The target is the bacterial large ribosomal subunit protein uL18.

Target sequence: MINELKRKKERRARVKRGLKKKIRGTPERPRLCVYRSNKHIYAQVIDDTRGHTLAAASSLEKDIPAGTKMEISREVGRRVAQRALAANVTKVVFDRNAYKYHGRVKALAEGAREGGLQF

Starting nanobody, numbered sequentially along the chain: QWQLVESGGGLVQAGGSLRLSCTASGFTYEIIQMGWYRQTAGNEREWVAFIVSPDFTGYADSVKGRFTISRDNAKNTVYLQMNSLKPEDTAVYYCATLTLSSVVTEQYWGQGTPVTVSS

A model of the two together, with the target as the first chain:
């Protein structure tokens, strides 16, 4: 009885910490982080141990093809992936930055996978 | 030779304000992002804010609503307006730039400017 209550309390505490825990990138598996505004989307590949951004891409780039916000987000994902690969990064941990995984955020992630990033 | 020249640090009472500035010069490639990090002794450098454009900024949760990042592109200068300062904001603040040449992303750091917030 006492051990069950203790395990239950510890599990709830673990879940609560996990909900607030930030995803961290390492040199071996950097963090692919997404930022979104109403008009634009931005992605970075970050080594959090050094505060180093290894690759970045955004919908603000001059040569972004015309298209829907979804199509543009996919292209941003492809570009950030190409730049990450040029920096010898193939494996990342995806950080949706508290956005829901759908729409433009999902399209960016799919583009990043198409571009060769594994996550 | 590239330079990042930071200013505006110092000693301030809790609840007070400071404005940091950082001027970038001598960079060969386009600066696509500017930002601020901070560091206390014995700890990793913590991201504070970035700016890609006036409409595309990001902030760490610990500073949202208190800090504002802005950029004067004509001067290649980034500012960090820090309001409602707390003792836990005490750190060395580092300016950072991100450049892009084709697919190569490179990040550069200033020397740091100390900020002390007294209780």
């Amino acid at each position: 009885m006492i051990n069950e209550l203790k395990r239950k309390k510890e599990r709830r505490a673990r879940v609560k910490r996990g909900l607030k825990k930030k995803i961290r990138g390492t040199p071996e598996r950097p963090r692919l982080c997404v930022y979104r505004s109403n008009k634009h989307i931005y992605a970075q590949v970050i080594d959090d141990t050094r505060g180093h951004t290894l690759a970045a891409a955004s919908s603000l780039e001059k040569d972004i093809p015309a298209g829907t916000k979804m199509e543009i987000s996919r292209e941003v994902g492809r570009r950030v992936a190409q730049r990450a690969l040029a920096a010898n990064v193939t494996k990342v941990v995806f950080d949706r930055n508290a956005y829901k995984y759908h729409g433009r955020v999902k399209a960016l992630a799919e583009g990043a996978r198409e571009g060769g990033l594994q996550f | 030779q590239w330079q990042l020249v930071e200013s505006g640090g110092g000693l301030v009472q809790a609840g007070g304000s400071l404005r940091l500035s950082c001027t970038a010069s001598g960079f060969t490639y386009e600066i696509i992002q500017m930002g601020w990090y901070r560091q206390t002794a014995g700890n990793e450098r913590e991201w504070v804010a970035f700016i890609v454009s006036p409409d595309f900024t990001g902030y760490a949760d610990s500073v949202k609503g208190r800090f504002t990042i802005s950029r004067d592109n004509a001067k290649n200068t980034v500012y960090l307006q820090m309001n409602s300062l707390k003792p836990e904001d005490t750190a060395v603040y580092y300016c950072a730039t991100l450049t892009l040449s084709s697919v190569v992303t490179e990040q550069y750091w200033g020397q740091g400017t100390p900020v002390t917030v007294s209780s």

All structures and binding effects described here come from computation rather than measurement.

## Design 1

Q: How does the starting binder respond to Val103Trp + Thr105Ala in CDR3?

A: With a large predicted loss. In the parent, Val103 rests on target Ala86, and Thr105 on target Leu54 and Ala55. The mutant cannot be placed reliably, so crowding by tryptophan and lost packing from alanine are only possibilities.

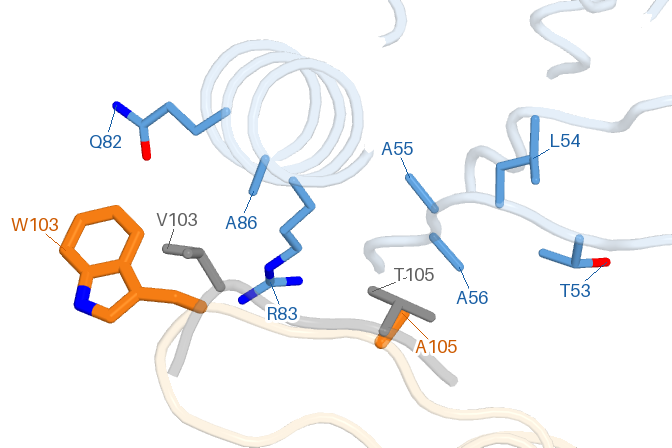
Val103Trp and Thr105Ala near target Leu54, Ala55 and Ala86, with old side chains gray, new ones orange and target residues blue. These views use one predicted model apiece and draw its polar contacts as dashes; the discussion ignores those that don't recur across predictions.

## Design 2

Q: What does Ser102Gly + Val103Ile + Glu106His do in the same loop?

A: Predicted binding is essentially unchanged, so the parent stays. The longer Ile103 keeps target Ala86 and adds Gln82 on that helix. Binder position 102 still only grazes target Arg83, and 106 makes no lasting contact either way.

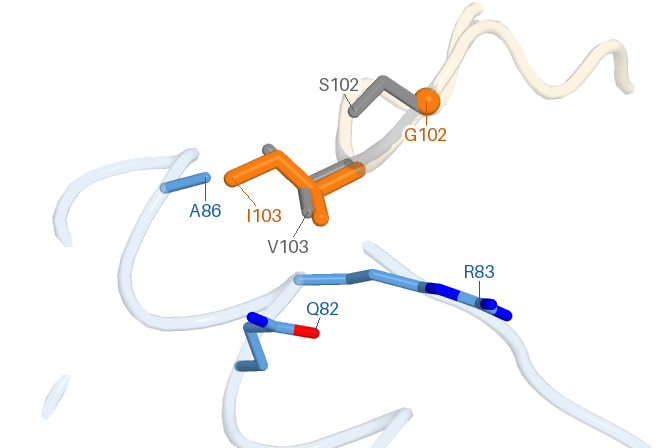
Ser102Gly and Val103Ile with target Gln82, Arg83 and Ala86.

## Design 3

Q: What follows from Asp55Thr + Leu100Phe, in CDR2 and CDR3?

A: Predicted binding is much weaker. The parent's Leu100 lies against target Arg83, while its Asp55 just brushes target Ser37. A rigid ring may fit poorly at 100, but no trustworthy pose emerges to show this.

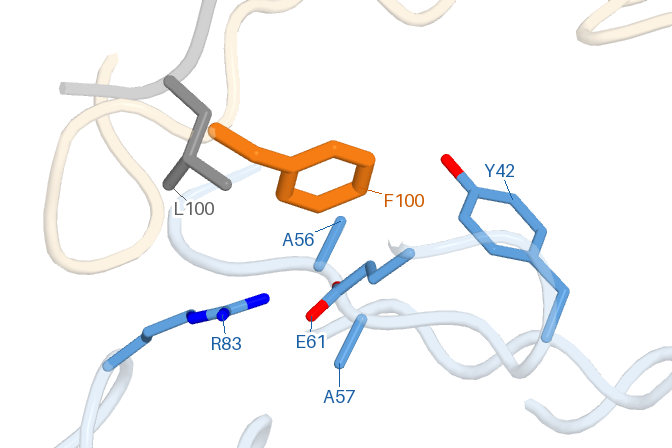
Leu100Phe overlaid on the parent's pose, near target Glu61 and Arg83.

## Design 4

Q: How does Phe50Met + Phe56Trp fare in CDR2?

A: It is predicted to bind worse. Met50 keeps target Tyr35 and Tyr42 and adds Gln44. Trp56 also keeps the tyrosines but loses target His40, Ile41 and Leu60, suggesting that the larger ring sits less snugly. Farther away, binder Val103 leaves target Ala86.

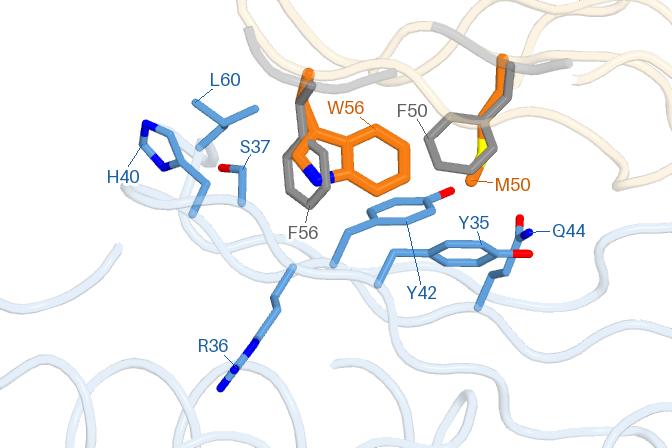
Phe50Met and Phe56Trp with target Tyr35, His40, Tyr42 and Gln44.

## Design 5

Q: What happens when Gln33Glu + Phe56Leu + Thr105Val alters all three CDRs?

A: The predicted effect is strongly negative, with no dependable pose. The parent's Gln33 hydrogen-bonds to target Tyr42 and Gln44, and glutamate would replace its donor group with a charge. Valine also removes the hydroxyl at 105, and leucine the ring beside target Tyr35. Their effects cannot be separated here.

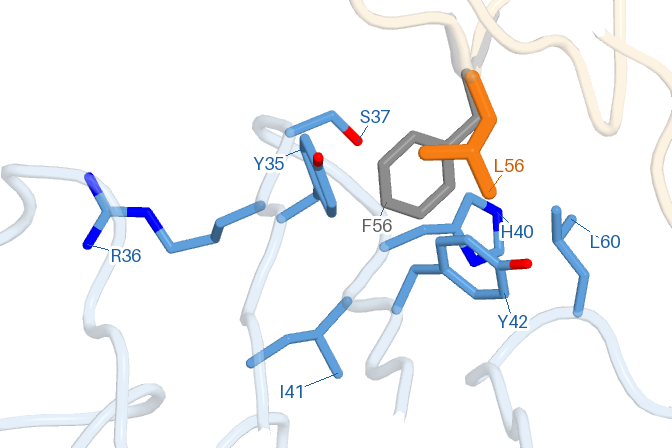
Phe56Leu overlaid on the parent's pose, near target Tyr35, His40 and Tyr42.

## Design 6

Q: What is the effect of Leu98Phe + Gln107Ser in CDR3?

A: A large predicted loss, and the binder's placement becomes uncertain. In the parent, Leu98 touches target Thr53, and Gln107 hydrogen-bonds to the target backbone at Gly51 and Thr53. Serine may be too short to reach that strand, and phenylalanine too bulky beside it.

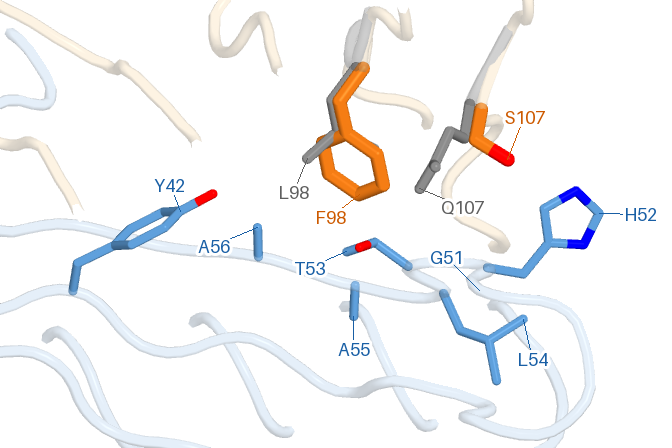
Leu98Phe and Gln107Ser overlaid on the parent's pose, along target Gly51, His52 and Thr53.

## Design 7

Q: How does the binder take Ser53Val + Leu98His?

A: It is predicted to bind far worse. Binder Ser53 in CDR2 hardly reaches target Leu60, whereas Leu98 sits against target Thr53. A polar ring at 98 could spoil that packing, although there is no reliable complex to inspect.

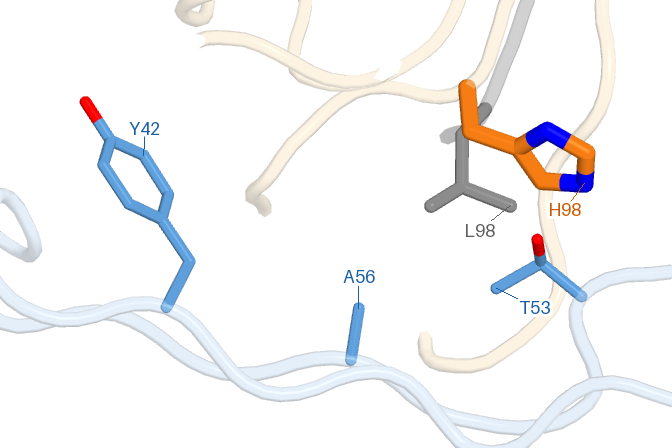
Leu98His with target Tyr42, Thr53 and Ala56.

## Design 8

Q: What comes of Phe56Leu + Val103Ile + Val104Arg?

A: A predicted gain, making this the new parent. Leu56 keeps target Tyr35, His40, Ile41 and Tyr42 and trades Leu60 for Arg36, while binder Asp55 gains a hydrogen bond to target Ser37. Ile103 adds target Arg83, and Arg104 has no steady partner. The smaller leucine may let CDR2 settle differently, though no mutation is isolated. Its presence here suggests that design 5 suffers from its other mutations.

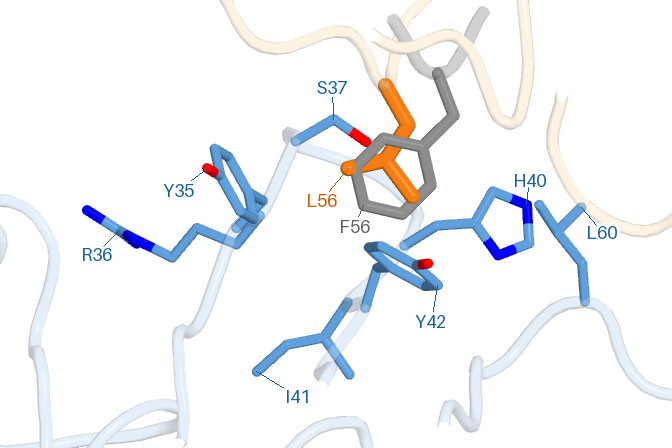
Phe56Leu among target Tyr35, Arg36, Ser37, His40 and Tyr42.

## Design 9

Q: What do the longer side chains of Val52Met + Thr105Gln bring?

A: Predicted binding is far weaker. Met52 adds target Leu60 to its contact with Tyr42, and Gln105 keeps target Ala55 while hydrogen-bonding to the Ala56 backbone. Binder Tyr37, in the framework, switches its hydrogen bond from target Gly51 to Thr53. These contacts do not explain the loss.

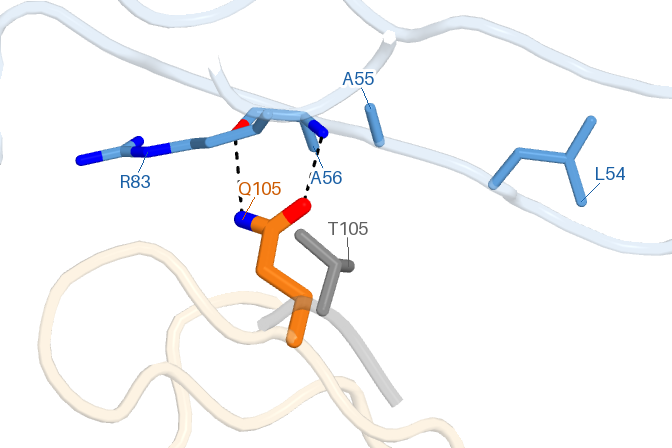
Thr105Gln beside target Leu54, Ala55, Ala56 and Arg83.

## Design 10

Q: How does Ile32Leu + Ser102Gly compare with the parent?

A: It is predicted to bind better, and both mutations carry forward. In CDR1, Ile32 only skims target Ala56, but Leu32 nestles against Ala56 and Glu61, and binder Gln33 regains packing with target Tyr42. Gly102 remains marginal, as in design 2, so moving the branch point at 32 is the likelier cause.

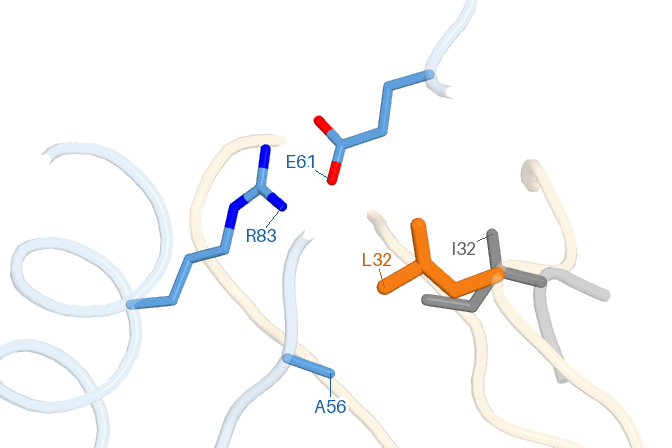
Ile32Leu with target Ala56, Glu61 and Arg83.

## Design 11

Q: Where does Gln33Leu + Ser53Ile + Thr105Ser lead?

A: To a large predicted loss. Leu33 still touches target Tyr42 but cannot hydrogen-bond to it, and Ser105, lacking threonine's methyl group, only grazes target Ala55. These changes may outweigh the new packing of Ile53 against target His40 and Leu60.

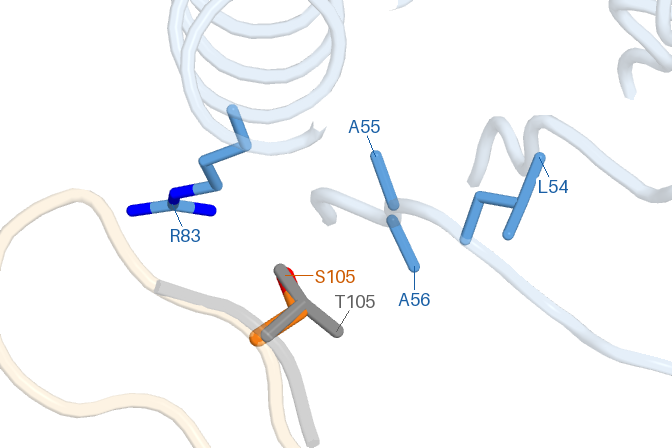
Thr105Ser near target Leu54, Ala55 and Ala56.

## Design 12

Q: What does Phe50Ile + Thr105Asp do?

A: The predicted effect is sharply negative, and no convincing pose is found. Isoleucine removes the ring that meets target Tyr35 and Tyr42, while aspartate puts a charge where threonine touches the nonpolar target Ala55. Either could be costly.

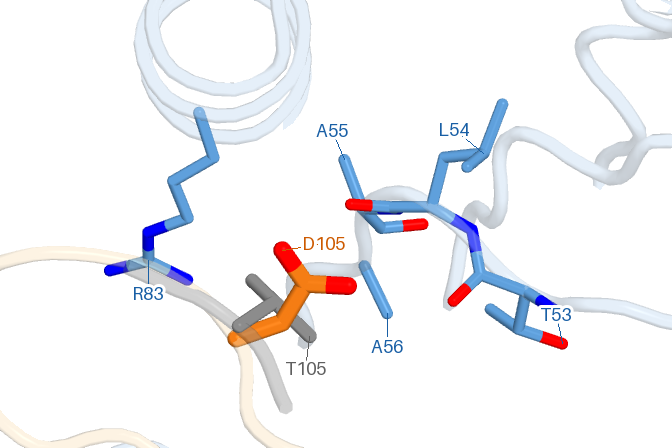
Thr105Asp overlaid on the parent's pose, near target Leu54, Ala55 and Arg83.

## Design 13

Q: And Glu30Lys + Thr105Asp?

A: This too is predicted to bind much worse, with its placement unresolved. In the parent's CDR1, Glu30 hydrogen-bonds to the backbone of target Lys62, a role that lysine's side chain is unlikely to fill. Asp105, shared with design 12, is also suspect, but neither design tests it alone.

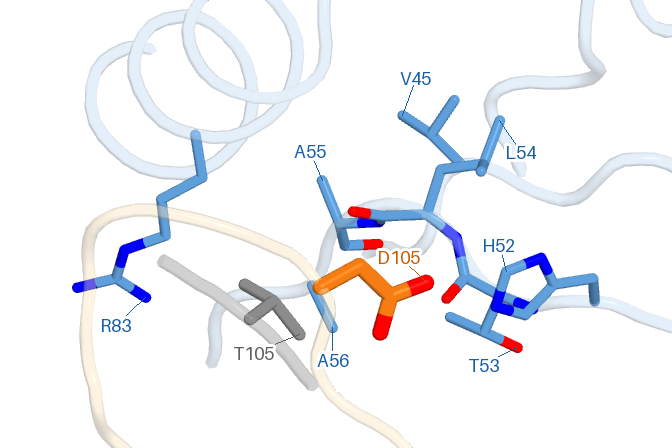
Thr105Asp overlaid on the parent's pose, with target Val45, Thr53, Ala55 and Arg83.

## Design 14

Q: How does Val52Glu + Leu56Ile + Leu98Phe turn out?

A: Predicted binding is much weaker, without a credible pose. Glutamate brings charge to where Val52 meets target Tyr42 and Leu60, which may be unfavorable. Altered branching beside target Tyr35, or a ring beside target Thr53, could also contribute.

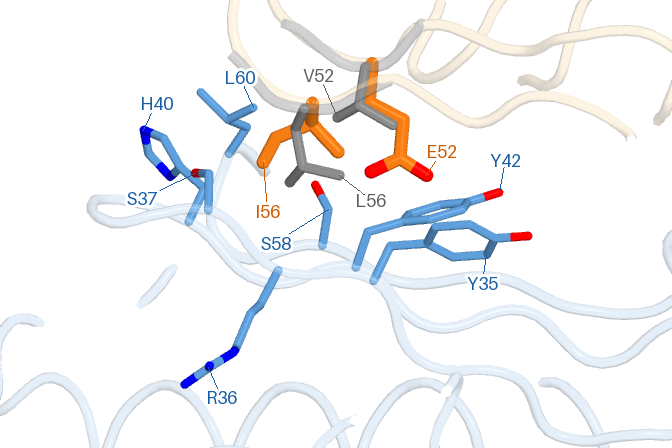
Val52Glu and Leu56Ile overlaid on the parent's pose, near target Tyr35, Tyr42 and Leu60.

## Design 15

Q: What results from Phe50Tyr + Val52Glu + Asp55Asn, all in CDR2?

A: A large predicted loss, again with no settled pose. Glu52 may be poorly suited to valine's hydrophobic contact. The milder mutations cannot be cleared, however, since Phe50 lies against target Tyr35 and Tyr42, and Asp55 hydrogen-bonds to target Ser37.

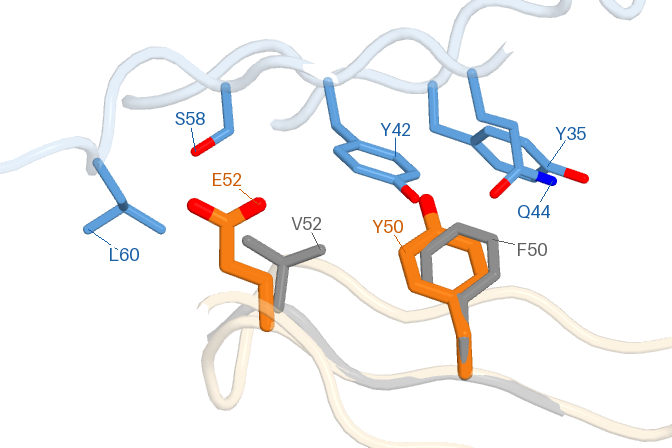
Phe50Tyr and Val52Glu overlaid on the parent's pose, with target Tyr35, Tyr42 and Leu60.

## Design 16

Q: How does CDR3 respond to Leu98Gln + Ile103Tyr + Gln107Thr?

A: The design is predicted to bind far worse, and in a different pose. Gln98 hydrogen-bonds to the backbone of target Thr53, while the shorter Thr107 loses its bond there. Tyr103 leaves target Ala86 for Arg83 and a hydrogen bond to Asp63. The new bonds apparently do not make up for the old arrangement.

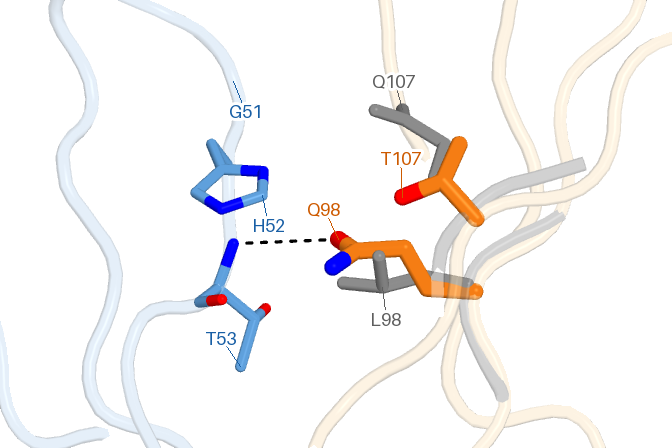
Leu98Gln and Gln107Thr near target Gly51, His52 and Thr53, with the parent overlaid on the new pose.

## Design 17

Q: What happens with Thr57Ser + Gly102Asn at the rim of the interface?

A: The predicted effect is negative. Faint contacts with target Tyr35 and Arg83 fade, and binder Leu32, Leu56 and Ile103 lose target Glu61, Ile41 and Ala86, respectively. The mutations may act indirectly, through loop shape.

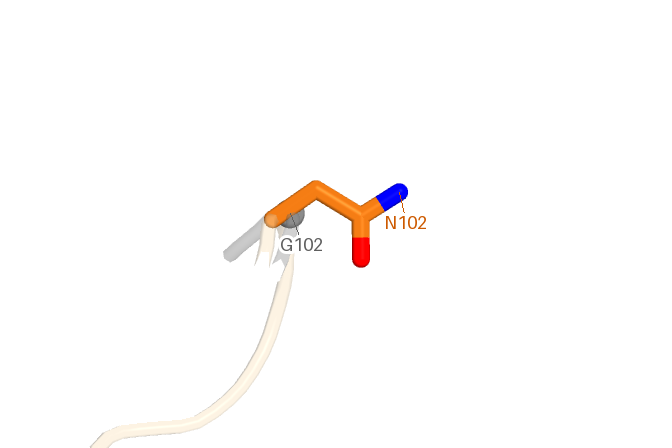
Gly102Asn, with no target residue near enough to be drawn.

## Design 18

Q: What is the result of adding bulk with Glu30Trp + Val52Leu + Thr105Met?

A: Predicted binding is far weaker. Trp30 touches target Glu61 but gives up the hydrogen bond to Lys62. Leu52 keeps valine's partners, and Met105 extends to target Ala56 and Arg83. Binder Leu32, Asp55 and Leu56 each lose a packing contact, so the bulk may disturb the surrounding fit.

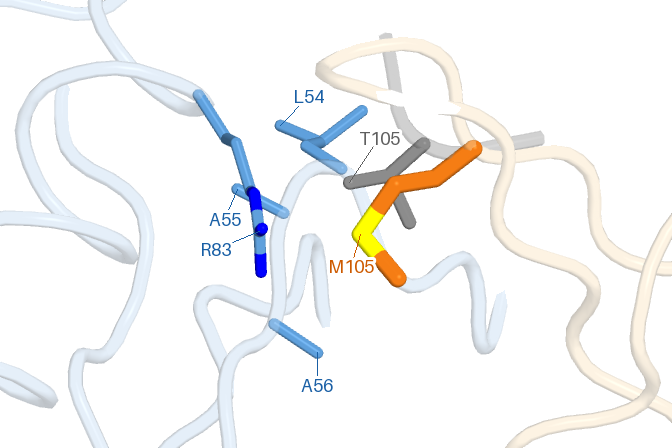
Thr105Met beside target Ala55, Ala56 and Arg83.

## Design 19

Q: How does Gly58Arg + Leu98Ile fare?

A: Predicted binding is stronger, and both mutations are kept. Where Gly58 in CDR2 scarcely meets target Tyr35, Arg58 lies against it and hydrogen-bonds to target Tyr99 and the Arg36 backbone. Ile98 retains target Thr53, and binder Thr105 gains a bond to the backbone of target Ala56. Arginine's reach and donor groups offer a plausible explanation, though Ile98 may share the credit.

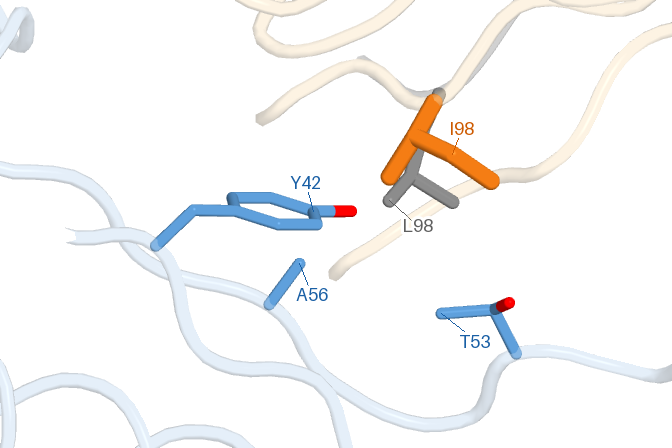
Leu98Ile with target Tyr42, Thr53 and Ala56.

## What the predictions favor

Design 19 is the best overall and is predicted to bind far better than the start. It carries Ile32Leu + Phe56Leu + Gly58Arg + Leu98Ile + Ser102Gly + Val103Ile + Val104Arg.

Final sequence: QWQLVESGGGLVQAGGSLRLSCTASGFTYEILQMGWYRQTAGNEREWVAFIVSPDLTRYADSVKGRFTISRDNAKNTVYLQMNSLKPEDTAVYYCATITLSGIRTEQYWGQGTPVTVSS

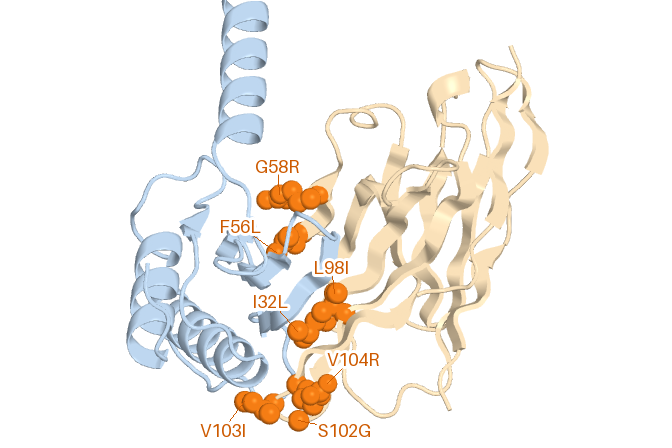
The final complex, with the target pale blue, the binder pale orange and side chains that differ from the start as orange spheres.

Around target Tyr35 and Tyr42, the predictions favor a binder with aromatic Phe50 and modestly sized aliphatic Val52 and Leu56. Polar side chains border this patch: binder Gln33 bonds to target Tyr42, Asp55 to target Ser37, and the long Arg58 to target Arg36 and Tyr99.

Along the target strand from Thr53 to Ala57, they favor leucine at binder position 32, a branched aliphatic residue at 98, and Thr105 and Gln107 for hydrogen bonds to the backbone. Hydrophobic Leu100 and Ile103 cover the target helix bearing Arg83 and Ala86.

The predictions argue against replacing binder Thr105, Gln33, Phe50 or Val52, shortening Gln107, or putting a ring or polar group at 98. Every design that does so shows a predicted loss, although each also carries other mutations. Extra contacts alone are a poor guide: the favored side chains add packing or hydrogen bonds while preserving the fit on the target's tyrosines and strand.